# A minibinder for the tRNA adenosine deaminase TadA

A phenylalanine in a proline-rich loop near the target's N terminus sat at the heart of this site, with a helix running alongside. The target was the bacterial tRNA(Arg) A34 adenosine deaminase TadA, and the binder was a 66-residue miniprotein. All structures and outcomes here were computed, and none was measured.

Target sequence: MIQDITIPLPPWLKTLTPPSAFSNDTSKMEFAIFLAKKNIEEKTGGPFGAAIFSSKTNKLLAYGVNLVTYANISILHAEIVTFILAQKKLKSYTLNFDNEEFELFSSSEPCAMCLGACLWSGVKKVVYGAPAKYAREIGFDEGPVFPESWQYLQQKGIQLKTNVLADKARKVLLEYKNKQGIIYNG

Starting binder: QPASGEPLTQEDALALQERILAQIAEVGEDDDDDEELDRLEDAFFAFFENPGSVGFDENGNAYIKQ

Folding the sequences together gives this model.
């Protein structure tokens, strides 16, 4: 019998009580980086965290972490988990609303899969911390991510802001490598 | 128990974030004060887990409540 798909979430993620609103882009990125670091500390996946906020109210809609090894599902990157949680919460296949604007914060530059997911997500802004070279530096394959791919998203009206707290985000990546974390390239 | 009292208002939570960020920025201008920066970042992480877990001492510096 075919059943509904469920994605296991670690208990620590379900029990967080984060603030409901965030004051600026620095605060929002600190939260994404916190999620990445917490995921390493709890040993529930890779060094990647993401969150979605309302651009108009700065309220936190959803947040997630890399669950590839925790759930045994190769596509469960932090951004994908976060999009799933946001869209399930809103019961909508899109985050594109007339009276709301949503933005994605990711502790690291989205890989090729997650960049593609941003295009159909309906978010109006993508902000990332560590550029892809730092994930590659520790052994992760980010796939074919080109400037032209980002330019396409920007032409579709998605704002891009890069390197927010990049050094702090890189430190989390280096911590994962130093703890001999699993590198899952498919 | 994740919260230790009444939930912070949105306004209060935003004010605490800005105070912690300002302290981190002030310390970050001094390259030799990594221990203080680490302490403030730990307080900010505790805030993300539970906003009620952070207080401010008599000098106005953020700290994790016991």

That phenylalanine was target F22. In the starting model, binder helix 1 lay along target A21–S27, while helix 2 and the following loop covered L16–P19 and the helical face from E30 to K38. Each design was built from the running best and compared with it.

## E18D

With E18D, the binder was predicted to perform like the running best. In helix 1, glutamate had rested against target S23, and the shorter aspartate hydrogen-bonded to it instead. Either acid seemed to suit this polar neighbour, and E18 stayed.

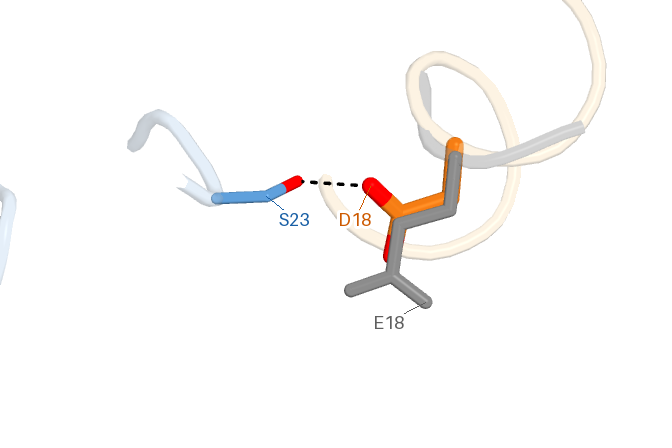
E18D beside target S23, with the old side chain gray, the new one orange and target residues blue. Throughout, dashed lines are the polar contacts of just the one model drawn; a bond that most other predictions lack is treated as absent in the text.

## E49G

E49G was predicted to strongly disfavor complex formation. At the end of helix 2, E49 had touched target L16 and F34, formed a salt bridge with K38, and hydrogen-bonded to T17 through its backbone. The glycine variant could not be placed reliably. Losing the side chain and loosening the backbone may both have contributed.

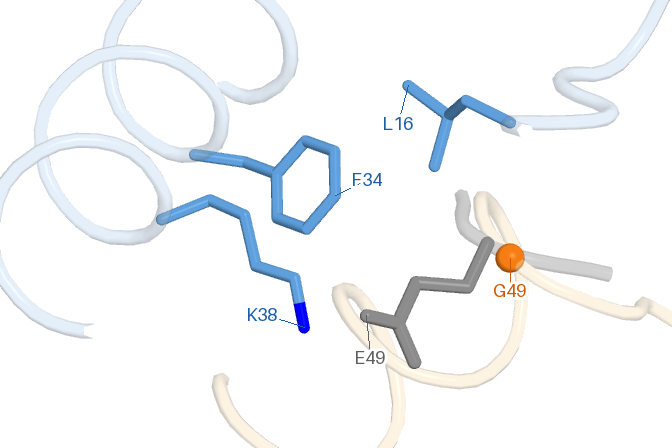
E49G with target L16, F34 and K38.

## L21Y

The binder bearing L21Y was modelled to engage the target far less tightly than the running best. L21, in helix 1, had lain against target T26 and S27. No dependable complex emerged with tyrosine, perhaps because its long, rigid ring did not fit where the helices met.

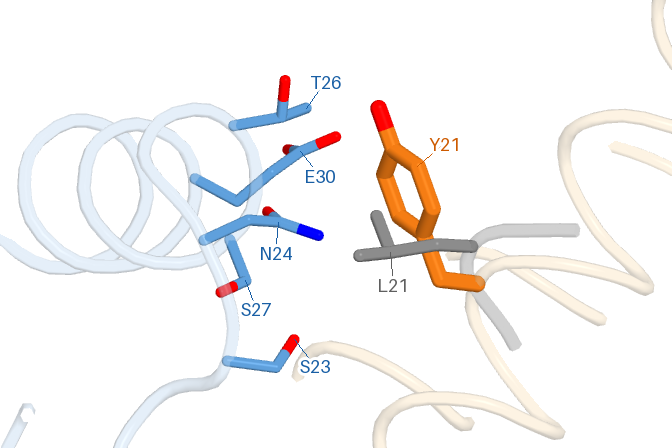
L21Y with target S23, N24, T26, S27 and E30.

## P51M

With P51M present, the binder's hold was expected to loosen sharply. P51, in the loop after helix 2, had nestled against target P18 and P19, and the variant's binding mode was uncertain. Methionine is also nonpolar, so the loss may have reflected proline's compact shape or its restraint of the backbone.

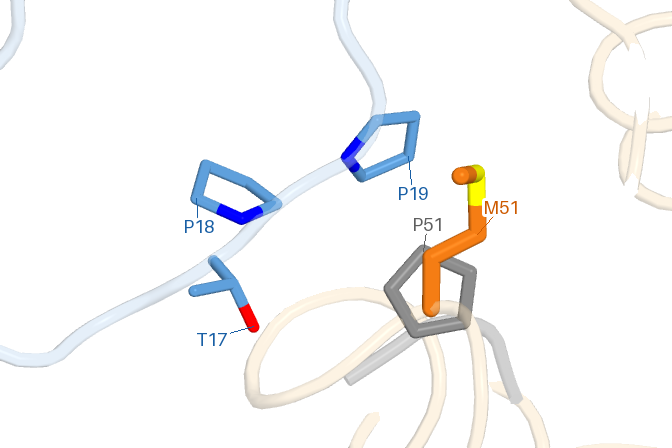
P51M with target T17, P18 and P19.

## F44L

By the model's reckoning, the F44L variant was a much stronger binder than the running best. Both side chains reached from helix 2 to target E30, so the contacts did not explain the gain. The smaller leucine may simply have fitted more comfortably. F44L was carried forward.

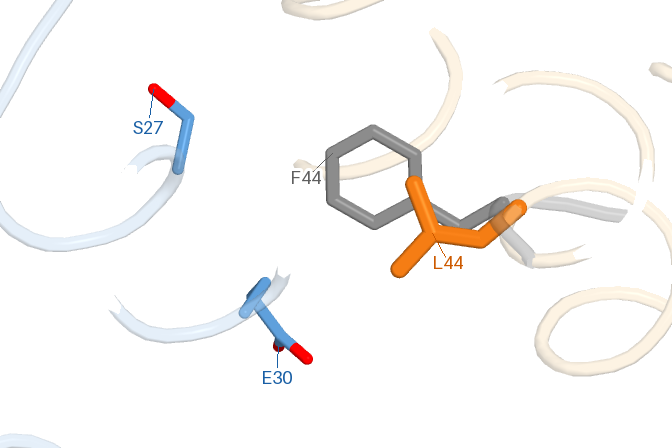
F44L with target S27 and E30.

## P51K

P51K, placed in the new running best, shifted predicted binding very unfavorably. Lysine kept the loop's contacts with target P18 and P19 and even added a backbone hydrogen bond to T17. Two flexible replacements had now fared badly, suggesting that proline's rigid ring mattered more than an extra bond.

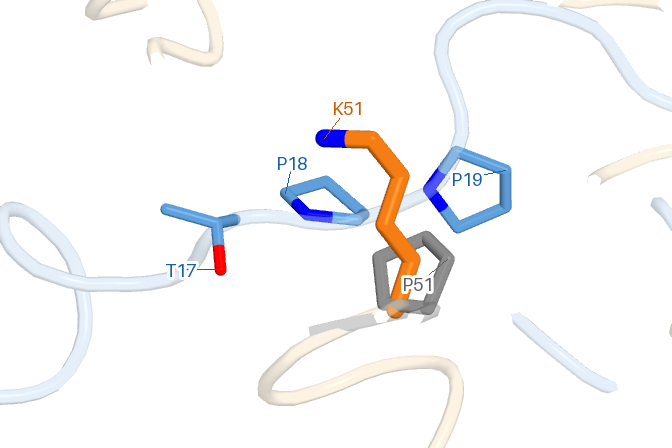
P51K with target T17, P18 and P19.

## E41L

The E41L design underperformed the running best in the prediction. From helix 2, E41 had formed a salt bridge with target K168, whereas leucine found no lasting partner. Losing that charge pair was the likely cost.

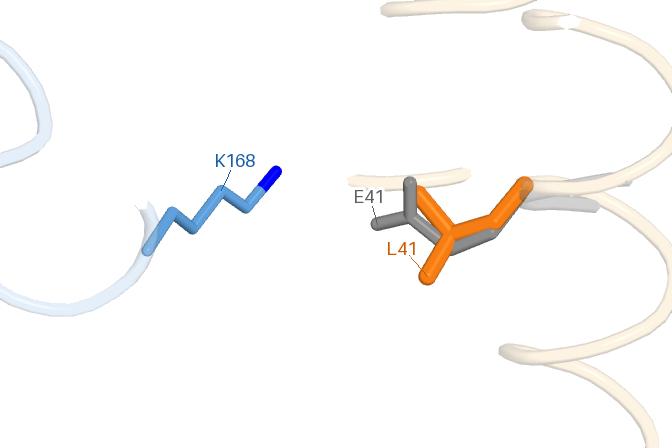
E41L with target K168.

## Q17W

Q17W was computed to weigh heavily against complex formation. Q17, in helix 1, had hydrogen-bonded to the backbone of target A21 and S23 and to the S23 and S27 side chains, while touching F22. Tryptophan left the binder without a credible placement. Its bulky ring probably could not reproduce the bonds of an amide, which both donates and accepts.

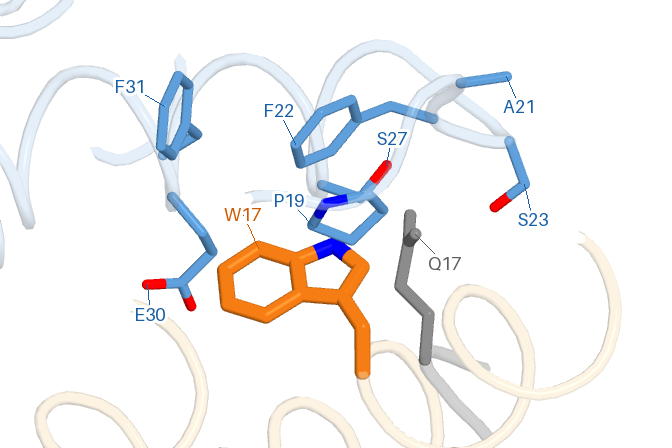
Q17W with target P19, A21, F22, S23, S27, E30 and F31.

## L14F/E18L/L21F

The binder bearing L14F/E18L/L21F was predicted to engage the target much less tightly. Along helix 1, L14 had covered target A21, F22 and S23, E18 had hydrogen-bonded to S23, and L21 had met S27 and E30. The variant yielded no trustworthy complex. Added bulk and lost polarity were plausible causes, but no single edit could be blamed.

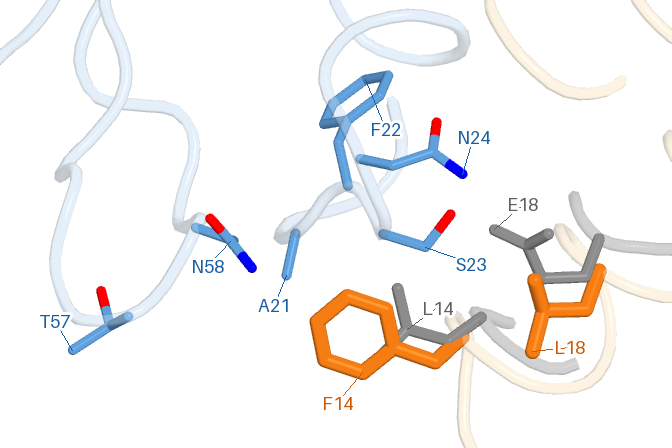
L14F and E18L with target A21, F22, S23, N24, T57 and N58.

## F48L

With F48L, the modelled hold on the target loosened. F48 had extended from helix 2 among target P19, F22, E30, F31 and F34. Leucine retained these partners except E30, and binder Q17 lost its bonds to the backbone of target A21 and S23. A full aromatic ring apparently filled this hollow better and helped keep helix 1 seated.

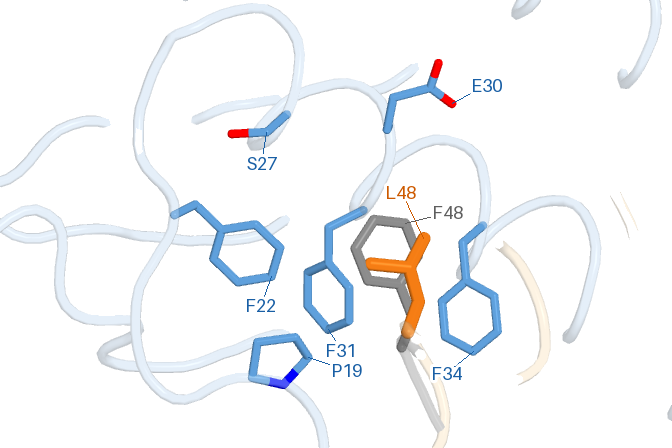
F48L with target P19, F22, S27, E30, F31 and F34.

## Q10E

The model rated the Q10E variant a stronger binder than the running best. Early in helix 1, glutamate preserved glutamine's contact with target A21 and added a hydrogen bond to S20. A carboxylate is a good acceptor for serine, which may account for the gain. Q10E joined F44L in the running best.

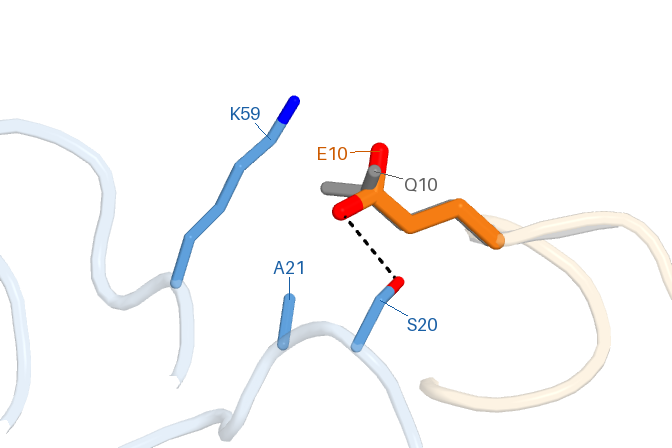
Q10E with target S20, A21 and K59.

## Q17F

Introducing Q17F shifted predicted binding unfavorably. Phenylalanine leaned on target P19 and F22 but gave up glutamine's hydrogen bonds to A21, S23 and S27. Binder F45 gained a contact with target I33, while binder E10 and L14 lost target A21, and L14 also lost F22. As with tryptophan, a ring seemed a poor substitute for the polar network.

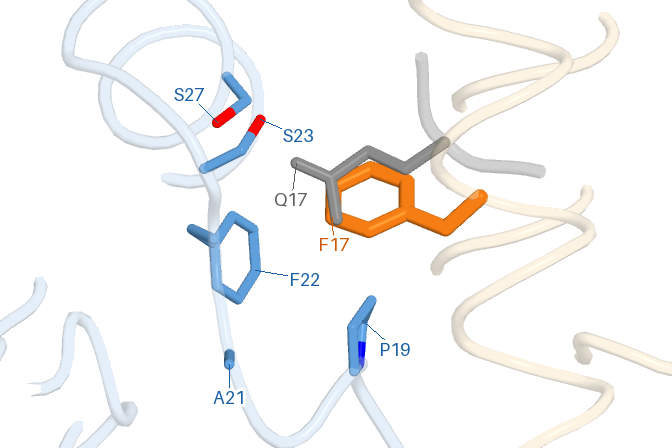
Q17F with target P19, A21, F22, S23 and S27.

## E6A

The E6A design was predicted to perform about as well as the running best. Neither side chain made steady contact with the target from the binder's N-terminal loop, consistent with that result. E6 was retained.

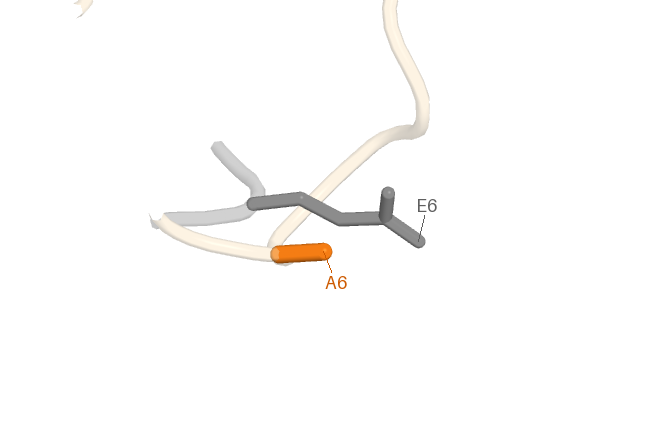
E6A, with no target residue close enough to be drawn.

## F47I

F47I strongly disfavored complex formation in the model. Isoleucine still touched target P19 from helix 2, but binder Q17 lost its bond to the target S23 backbone and its contact against S27. Flat aromatic rings stack well on proline, and the β-branched replacement may have unsettled the neighbouring interface.

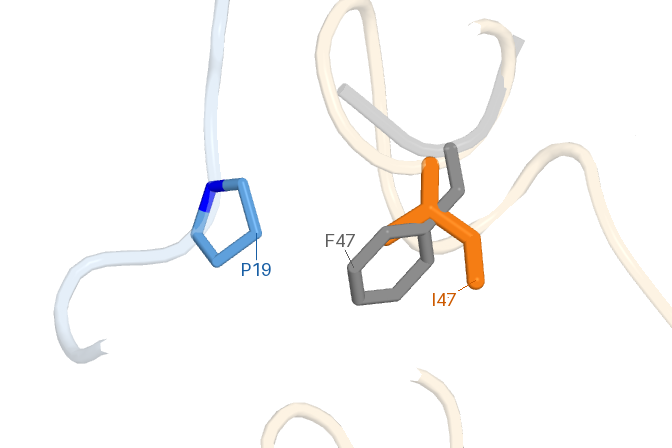
F47I with target P19.

## L14Y

The binder bearing L14Y was expected to engage the target less tightly. Tyrosine kept this helix 1 position's contacts with target A21, F22 and S23 and added a hydrogen bond to N58. The contacts did not explain the decline, although the larger ring may have fitted awkwardly.

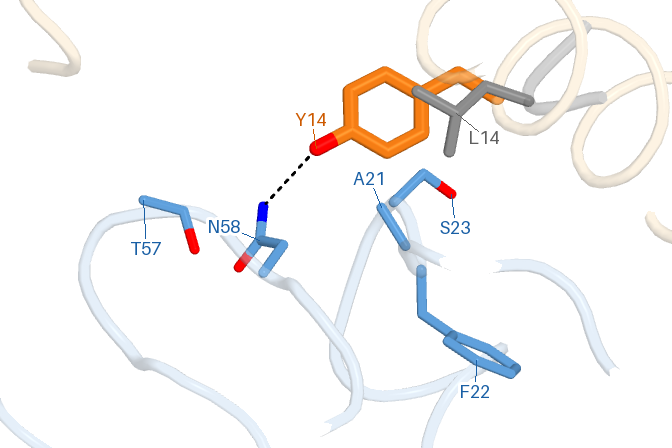
L14Y with target A21, F22, S23, T57 and N58.

## D12Q/G28E/F56V

With D12Q/G28E/F56V present, the binder's hold was predicted to tighten. Positions 12 in helix 1 and 56 in the first strand had no steady target contact before or after. At the end of helix 1, E28 formed a salt bridge with target K168, which glycine had not contacted. That bridge was a plausible contributor, but no edit was tested alone. All three were kept.

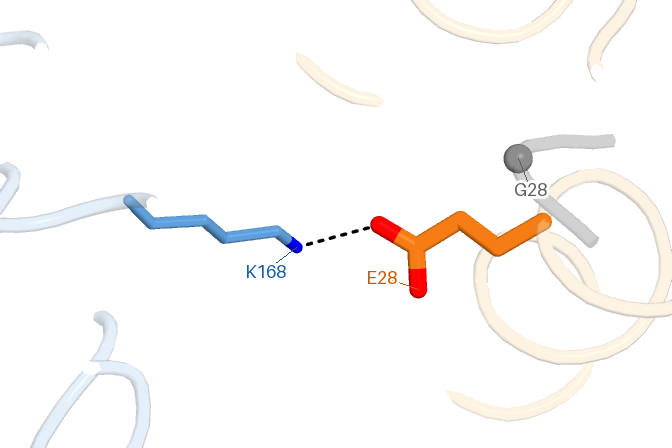
G28E with target K168.

## The resulting binder

The best design overall carried Q10E/D12Q/G28E/F44L/F56V. It was predicted to bind far better than the start, with a confidently modelled interface.

Final binder: QPASGEPLTEEQALALQERILAQIAEVEEDDDDDEELDRLEDALFAFFENPGSVGVDENGNAYIKQ

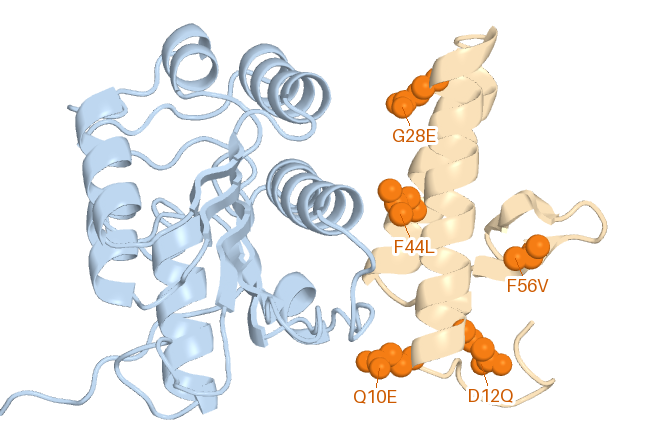
The whole final complex, with the target pale blue, the binder pale orange and side chains that differ from the start as orange spheres.

## What this target wants

The predictions favored an aromatic centre on helix 2, with binder F48 among target P19, F22, F31 and F34, and binder F47 against P19. Smaller aliphatic side chains cost predicted binding at both positions, yet leucine was much preferred at position 44, beside target E30. Binder F45 covered target F34 and K37 but was never varied.

Along the target loop, the models favored the amide of binder Q17 for the A21 and S23 backbone, E49 for T17 and K38, and a rigid P51 against P18 and P19. Leucine suited binder positions 14 and 21, and either acid served at 18.

At the rim, the predictions favored a binder glutamate at 10 for target S20 and an acid facing target K168. E41 supplied that acid initially, and E28 made the bridge in the final model.

The changes to avoid, according to the predictions, were aromatic rings at binder positions 14, 17 and 21, glycine at 49, leucine at 41, and long flexible side chains at 51. An added hydrogen bond did not by itself ensure better predicted binding.